A helical minibinder against a STAS/SEC14 domain

The target is a STAS/SEC14 domain-containing protein from Chloroflexota: MANHCVHRHYLNNNVHKFIFEKSDEQAVDEFCQVFEQLMREHEGSDPILMMVDLRPDGIPPFQYLLRAIRDIYSRVDNPPEFRSAYMYNRSMFLAIMRRFFSMLNLNNQRQFFENPNEPDVLQWVLEGQQPQFATDL

The starting binder has 63 residues: SEEIKEILEKKQNAAVERAKAIDRRIFELERSGASPEEIQAAKEEFDRTLAVFERLADEYEAQ

Folding the sequences together gives this model.
């Protein structure tokens, strides 16, 4: 069975990229398995650096993902912070993504990138180690 | 109540999936050279769907 959510770990800068090739419940389950493992294994106070690529198939099932993420946070003590970039192709979905994170109500760093050059996304993600850059929510 | 939240979740999910379907239709209409009127009607349908989603989300959070 091919993965619907592909995880790539860029070891040189410790960035985790997730590519939603098919944005269905299987992809959510695959994402959440890795996401929870990263939370449990993380050491230190620095944020986990993440890139999420939604360009191939758009937004995954809204309530399924919301419930799955909430469930993980109910199980993990002292969860680490994340700094996450979300890549997408259709501006029409931005309002839905912003509402998702409003309903999730987690104190994480995030930025939305419409049709980006990937180096720009990576540069923003890596600035999570230098908080003086103007990327506030 | 929890029963109302469950109903709202189902409706929110449906609204998001409908918005995705309308967006795909707009893309195909633009690519195929459909009339500006047909494209605009689809965009208005998308806006109404998004408004429904936002109203449902507001109702959910009020529970």
């Amino acid at each position: 069975m091919a993965n619907h959510c592909v995880h790539r770990h860029y070891l040189n800068n410790n960035v985790h990229k997730f590519i939603f090739e098919k944005s269905d419940e299987q992809a959510v389950d695959e994402f959440c398995q890795v996401f929870e493992q990263l939370m449990r294994e993380h050491e230190g106070s620095d944020p986990i650096l993440m890139m999420v690529d939604l360009r191939p198939d758009g937004i995954p099932p809204f309530q399924y993902l919301l419930r799955a993420i909430r469930d993980i946070y109910s199980r993990v003590d002292n969860p680490p912070e994340f700094r996450s970039a979300y890549m997408y192709n259709r501006s029409m979905f931005l309002a839905i993504m912003r509402r998702f994170f409003s309903m999730l109500n987690l104190n994480n760093q995030r930025q939305f990138f419409e049709n980006p050059n990937e180096p720009d996304v990576l540069q923003w993600v890596l600035e999570g180690q230098q908080p003086q850059f103007a990327t506030d929510l | 109540s929890e029963e109302i939240k469950e109903i709202l979740e189902k409706k929110q999910n449906a609204a998001v999936e409908r918005a995705k379907a309308i967006d795909r239709r707009i893309f195909e209409l633009e690519r195929s050279g459909a009339s500006p009127e047909e494209i605009q009607a689809a965009k208005e349908e998308f806006d109404r769907t998004l408004a429904v989603f936002e109203r449902l989300a507001d109702e959910y959070e009020a529970q």

On the target, a hydrophobic patch of F62, M92, A95, I96 and M103 is bordered by Q63, R67 and R99, and by loops carrying D57, I59 and R90. The binder's first helix runs past Q63 and the loops, while its second covers the patch and R99. Structures and effects alike are computational, with no assay behind any comparison. All mutations are in the binder.

The first mutant, K20F, replaces a first-helix lysine that hydrogen-bonds to the backbone of target I59 and lies against F93. It likely makes a far looser binder than the start. No reliable complex emerges, perhaps because a phenyl ring cannot donate that hydrogen bond.

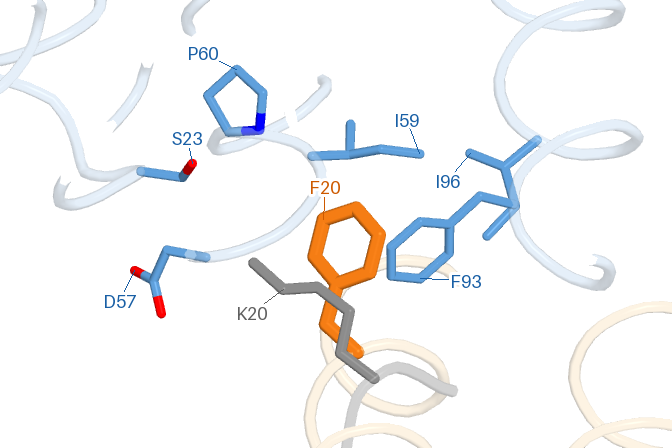
K20F near target D57, I59 and F93, with the old side chain gray, the new one orange and target residues blue. Throughout, dashed lines are the polar contacts of just the one model drawn; the discussion ignores those that don't recur across predictions.

A19D and A57V replace two alanines, one grazing target F93 and I96, the other resting on R99 from the second helix. In silico, affinity improves over the start. D19 finds no lasting partner, but V57 reaches target F62 and M103 as well as R99, plausibly filling space that alanine leaves empty. Binder K20 also switches from target I59 to a salt bridge with D57. Both mutations are kept, though this mutant cannot divide the credit.

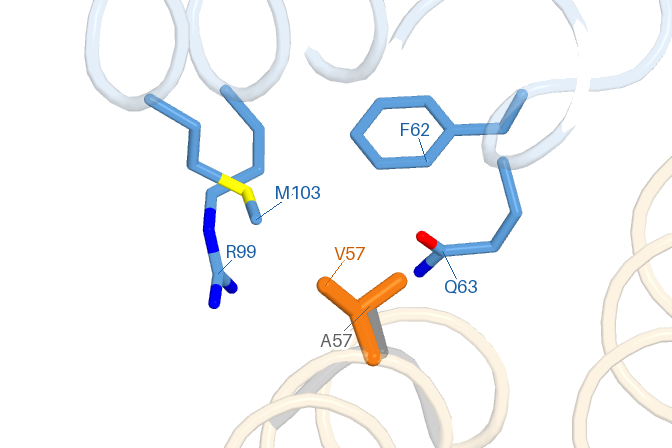
A57V among target F62, Q63, R99 and M103, with the old binder overlaid on the new pose.

F27D exchanges a ring lying against target R90 for a carboxylate. This mutant is predicted to bind about as strongly as the best design so far. D27 forms a salt bridge with R90, which may simply repay the lost packing. The mutation is not kept.

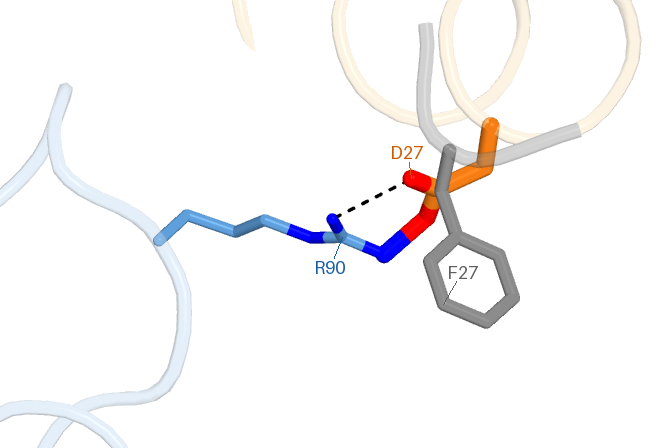
F27D beside target R90.

A15K lengthens a first-helix residue that has no stable contact with the target. Against the best design so far, predicted binding is far weaker. The mutant has no dependable pose, and the contacts do not explain why.

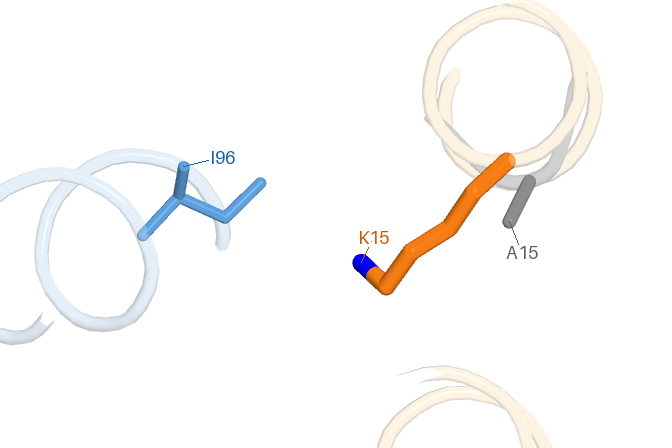
A15K near target I96, overlaid on the earlier design's pose.

V57M alters the valine nestled among target F62, R99 and M103. Where it is made, computed affinity drops sharply, and no convincing complex forms. Methionine is also hydrophobic, so its greater length may be more than this space accepts.

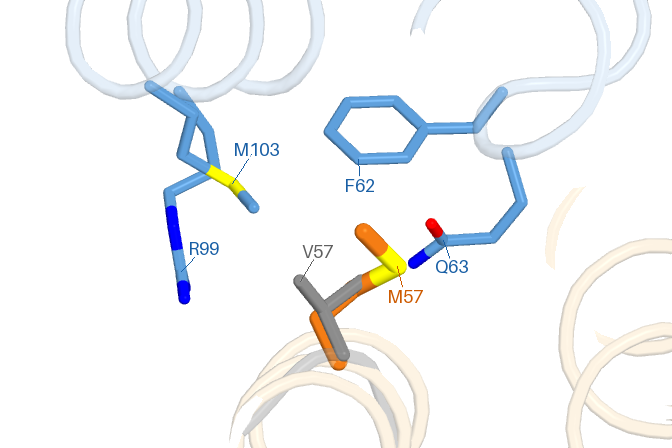
V57M among target F62, R99 and M103, overlaid on the earlier design's pose.

K20H and V57Q change the lysine paired with target D57 and that same valine. Together they likely make a much looser binder than the best design so far, with no settled pose. Histidine is shorter than lysine and mostly uncharged, while glutamine brings an amide to a greasy spot; either could be responsible.

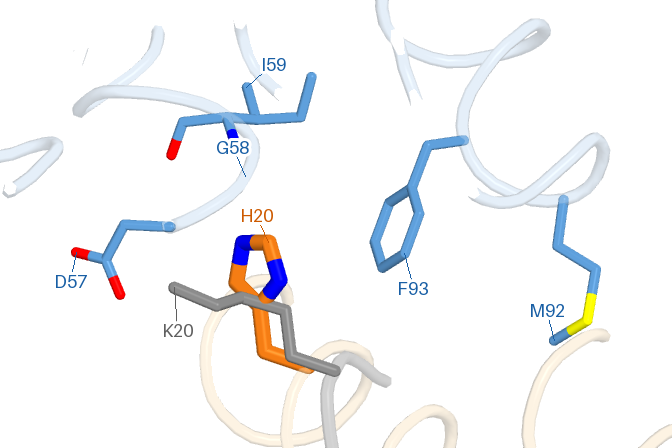
K20H near target D57, G58, I59, M92 and F93.

The next mutant combines E9D, F46I, E54D and Y60Q. Binder E9 and E54 form salt bridges with target R67 and R99, F46 rests on M92, and Y60 lies against Q63 and hydrogen-bonds to R67. In silico, affinity declines steeply relative to the best design so far. The pose becomes uncertain, possibly because several smaller side chains fall short of their partners at once.

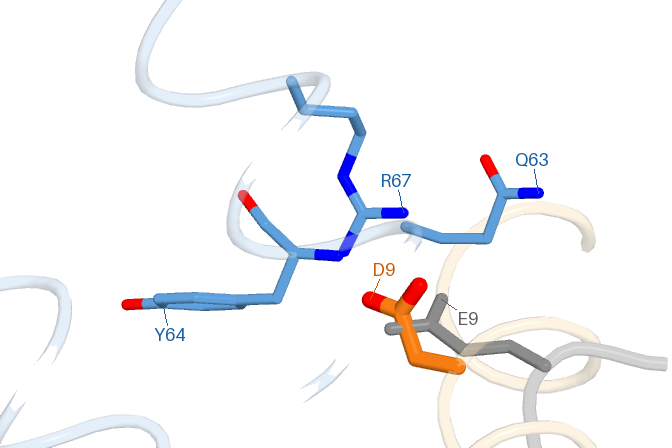
E9D near target Q63, Y64 and R67, overlaid on the earlier design's pose.

F46R puts a charged side chain in place of the second-helix ring on target M92. The mutant is predicted to bind more strongly than the best design so far, and is carried forward. R46 only brushes target S91 and M92, binder L50 now meets M92, and binder D23 loses its salt bridge with R90. These shifts do not readily explain the gain, but the ring is evidently dispensable.

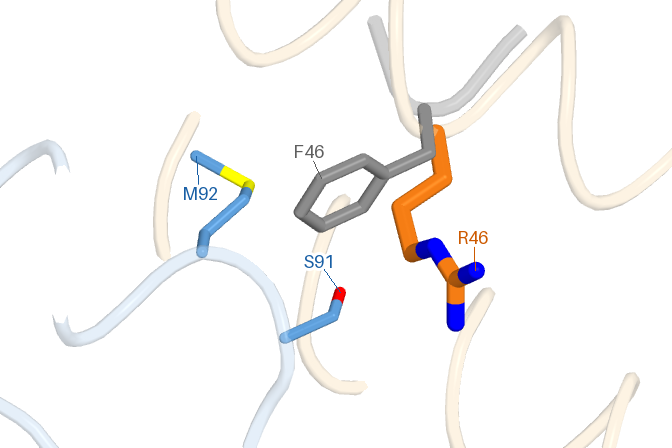
F46R beside target S91 and M92.

V57A restores the original alanine in place of the valine touching target F62, R99 and M103. Compared with the best design so far, modelled binding is weaker. Alanine reaches only R99. This isolates a contribution from valine, probably through the two methyl groups that extend its reach to F62 and M103.

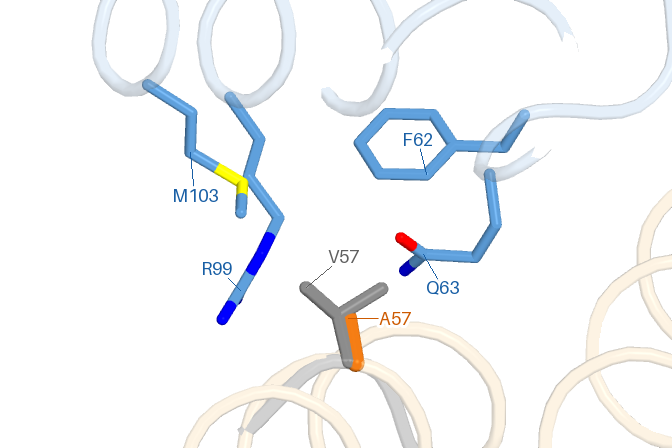
V57A among target F62, Q63, R99 and M103.

E9W and F53V replace the glutamate at target Q63 and R67 and the second-helix ring seated on F62 and I96. With this pair, predicted affinity falls a long way, and no trustworthy pose remains. Losing a salt bridge and shrinking a central hydrophobic residue are both plausible causes.

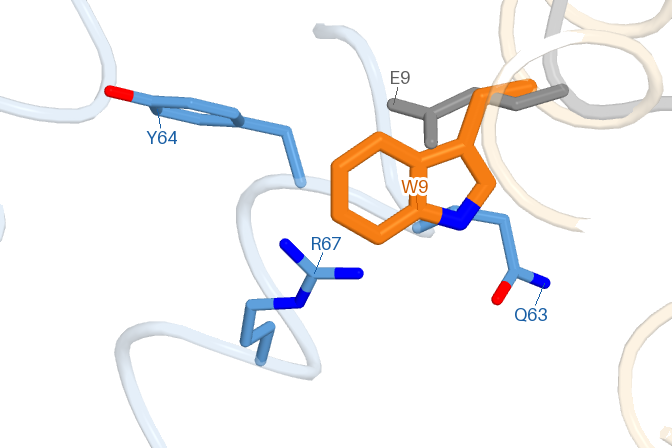
E9W near target Q63, Y64 and R67.

K20Y, L50M, V57T and Y60H come together. The old residues touch, in order, target D57; M92 and A95; F62, R99 and M103; and Q63 and R67. The set likely makes a looser binder than the best design so far. Y20 meets target G58, R90 and the I59 backbone, and M50 adds I96. However, the salt bridge to target D57 is gone, T57 misses F62, and H60 lacks the hydrogen bond to R67. Those losses may outweigh the additions.

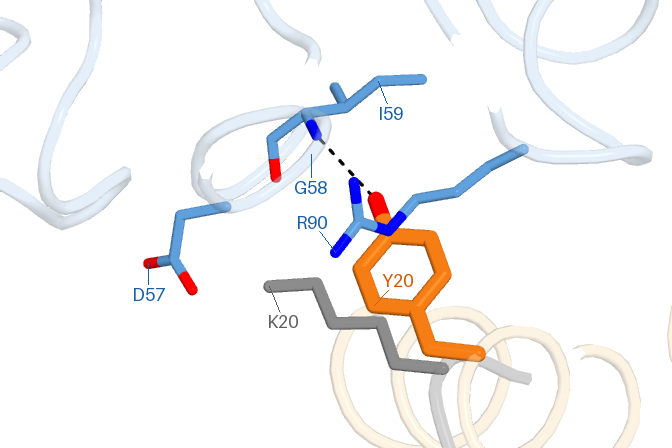
K20Y near target D57, G58, I59 and R90.

Another mutant carries D23N, L50K, F53Y and Y60H. Binder D23 skims target R90 and S91, L50 and F53 cover the hydrophobic patch, and Y60 meets Q63 and R67. In silico, affinity falls far below that of the best design so far. No credible complex is found. Burying a charge and a hydroxyl on the patch could be costly, though neither is tested alone.

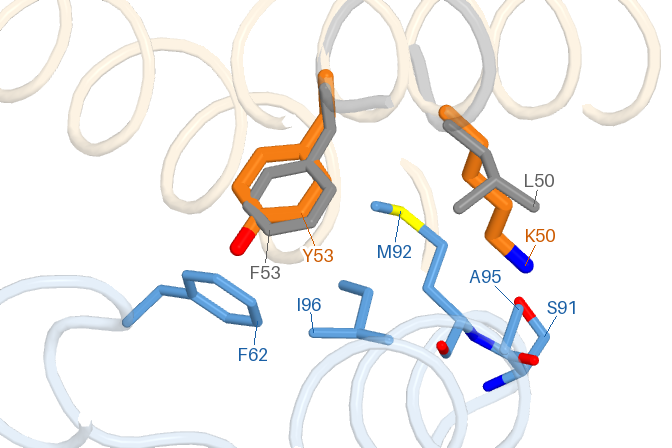
F53Y and L50K near target F62, M92, A95 and I96, overlaid on the earlier design's pose.

A15K is tried again, now alongside R46, with the alanine still making no consistent target contact. The mutant is expected to bind much less strongly than the best design so far. Again there is no reliable pose, so the effect recurs in a second background, still unexplained by contacts.

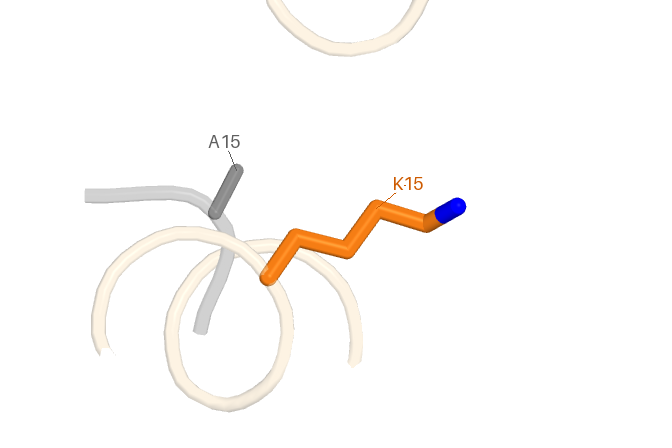
A15K overlaid on the earlier design's pose, with no target residue close enough to draw.

V16L, D23N, F27D and R46Q alter a loosely engaged group. Binder V16 grazes target I59 and I96, D23 grazes R90 and S91, F27 now has no steady partner, and R46 brushes S91 and M92. Against the best design so far, predicted binding is stronger, and all four are kept. L16 settles against target I59, D27 pairs with R90 and Q46 lies on M92, while N23 stays marginal. Firmer contacts around the rim probably help, but no single mutation can be credited.

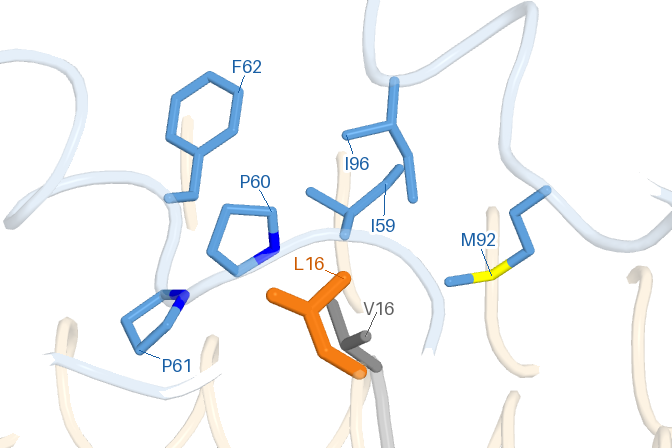
V16L near target I59, P61, F62 and I96.

Q12N, L50F, E54T and V57E change the glutamine hydrogen-bonded to target Q63, the leucine on M92 and A95, the glutamate paired with R99, and the valine at F62, R99 and M103. Where they are made, computed affinity drops heavily. N12 loses contact, T54 hardly reaches R99, and F50 trades A95 for I96. E57 keeps F62 and bonds to Q63 but leaves R99 and M103. The lost polar links and the charge beside the patch may all contribute.

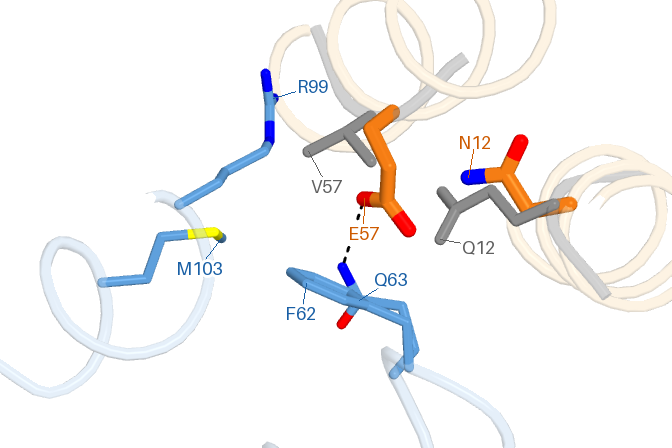
V57E and Q12N near target F62, Q63, R99 and M103.

F53L swaps the ring on target F62 and I96 for a smaller aliphatic group. It likely makes a far looser binder than the best design so far. L53 retains I96 but loses F62, and binder L50 comes away from A95. New polar contacts to target R90 do not compensate, suggesting that the ring's size and flat face help seat the helix.

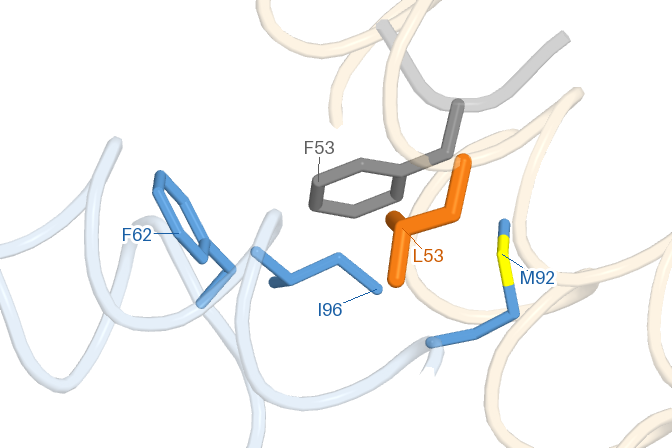
F53L beside target F62, M92 and I96.

K20R, I26T, Q46A and Y60L replace residues that respectively pair with target D57, skim R90, lie on M92 and rest against Q63. In silico, affinity declines greatly relative to the best design so far. R20 keeps the salt bridge and adds backbone hydrogen bonds, and L60 still touches Q63. But T26 has no steady contact, A46 leaves M92, and binder Q12 and N13 lose target Q63 and P61. The first helix may have shifted, though the responsible mutation is unknown.

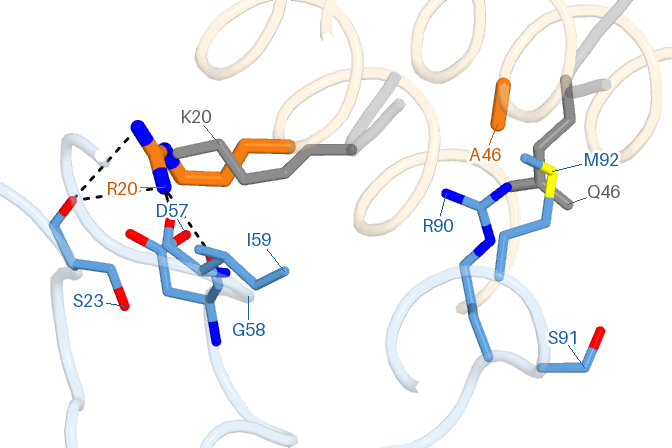
K20R and Q46A near target D57, I59, R90 and M92.

The best design overall carries V16L, A19D, D23N, F27D, F46Q and A57V. Its modelled interface is confident, and it is predicted to bind far better than the start: SEEIKEILEKKQNAALERDKAINRRIDELERSGASPEEIQAAKEEQDRTLAVFERLVDEYEAQ

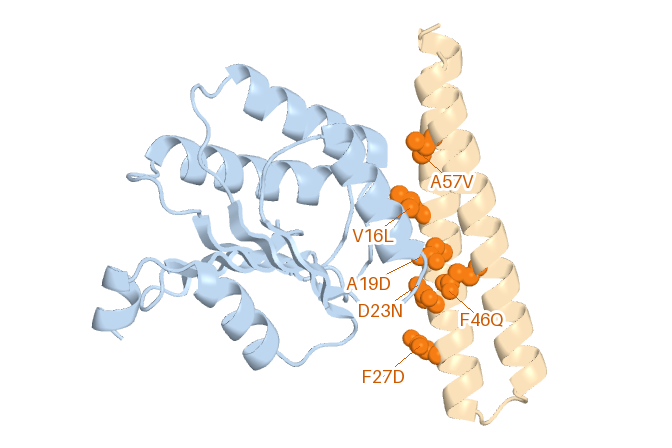
The final complex, with the target pale blue, the binder pale orange and side chains that differ from the start as orange spheres.

For this target, the predictions favor a closely fitted hydrophobic center on the binder's second helix. Single mutations give the clearest support to phenylalanine at 53, over target F62 and I96, and valine at 57, among F62, R99 and M103. Binder L50 completes the center on M92 and A95, while position 46 needs no ring.

Around that center, mostly on the evidence of combined mutations, the favored design places binder K20 at target D57, E9 at R67, E54 and D58 at R99, Q12 and Y60 at Q63, and L16 at I59. An acid at binder 27 suits target R90, although it brings no predicted gain alone. The predictions argue against shrinking the ring at binder 53, shortening or lengthening the valine at 57, and introducing phenylalanine at 20 or lysine at 15. Less directly, they discourage putting polar groups on the hydrophobic patch.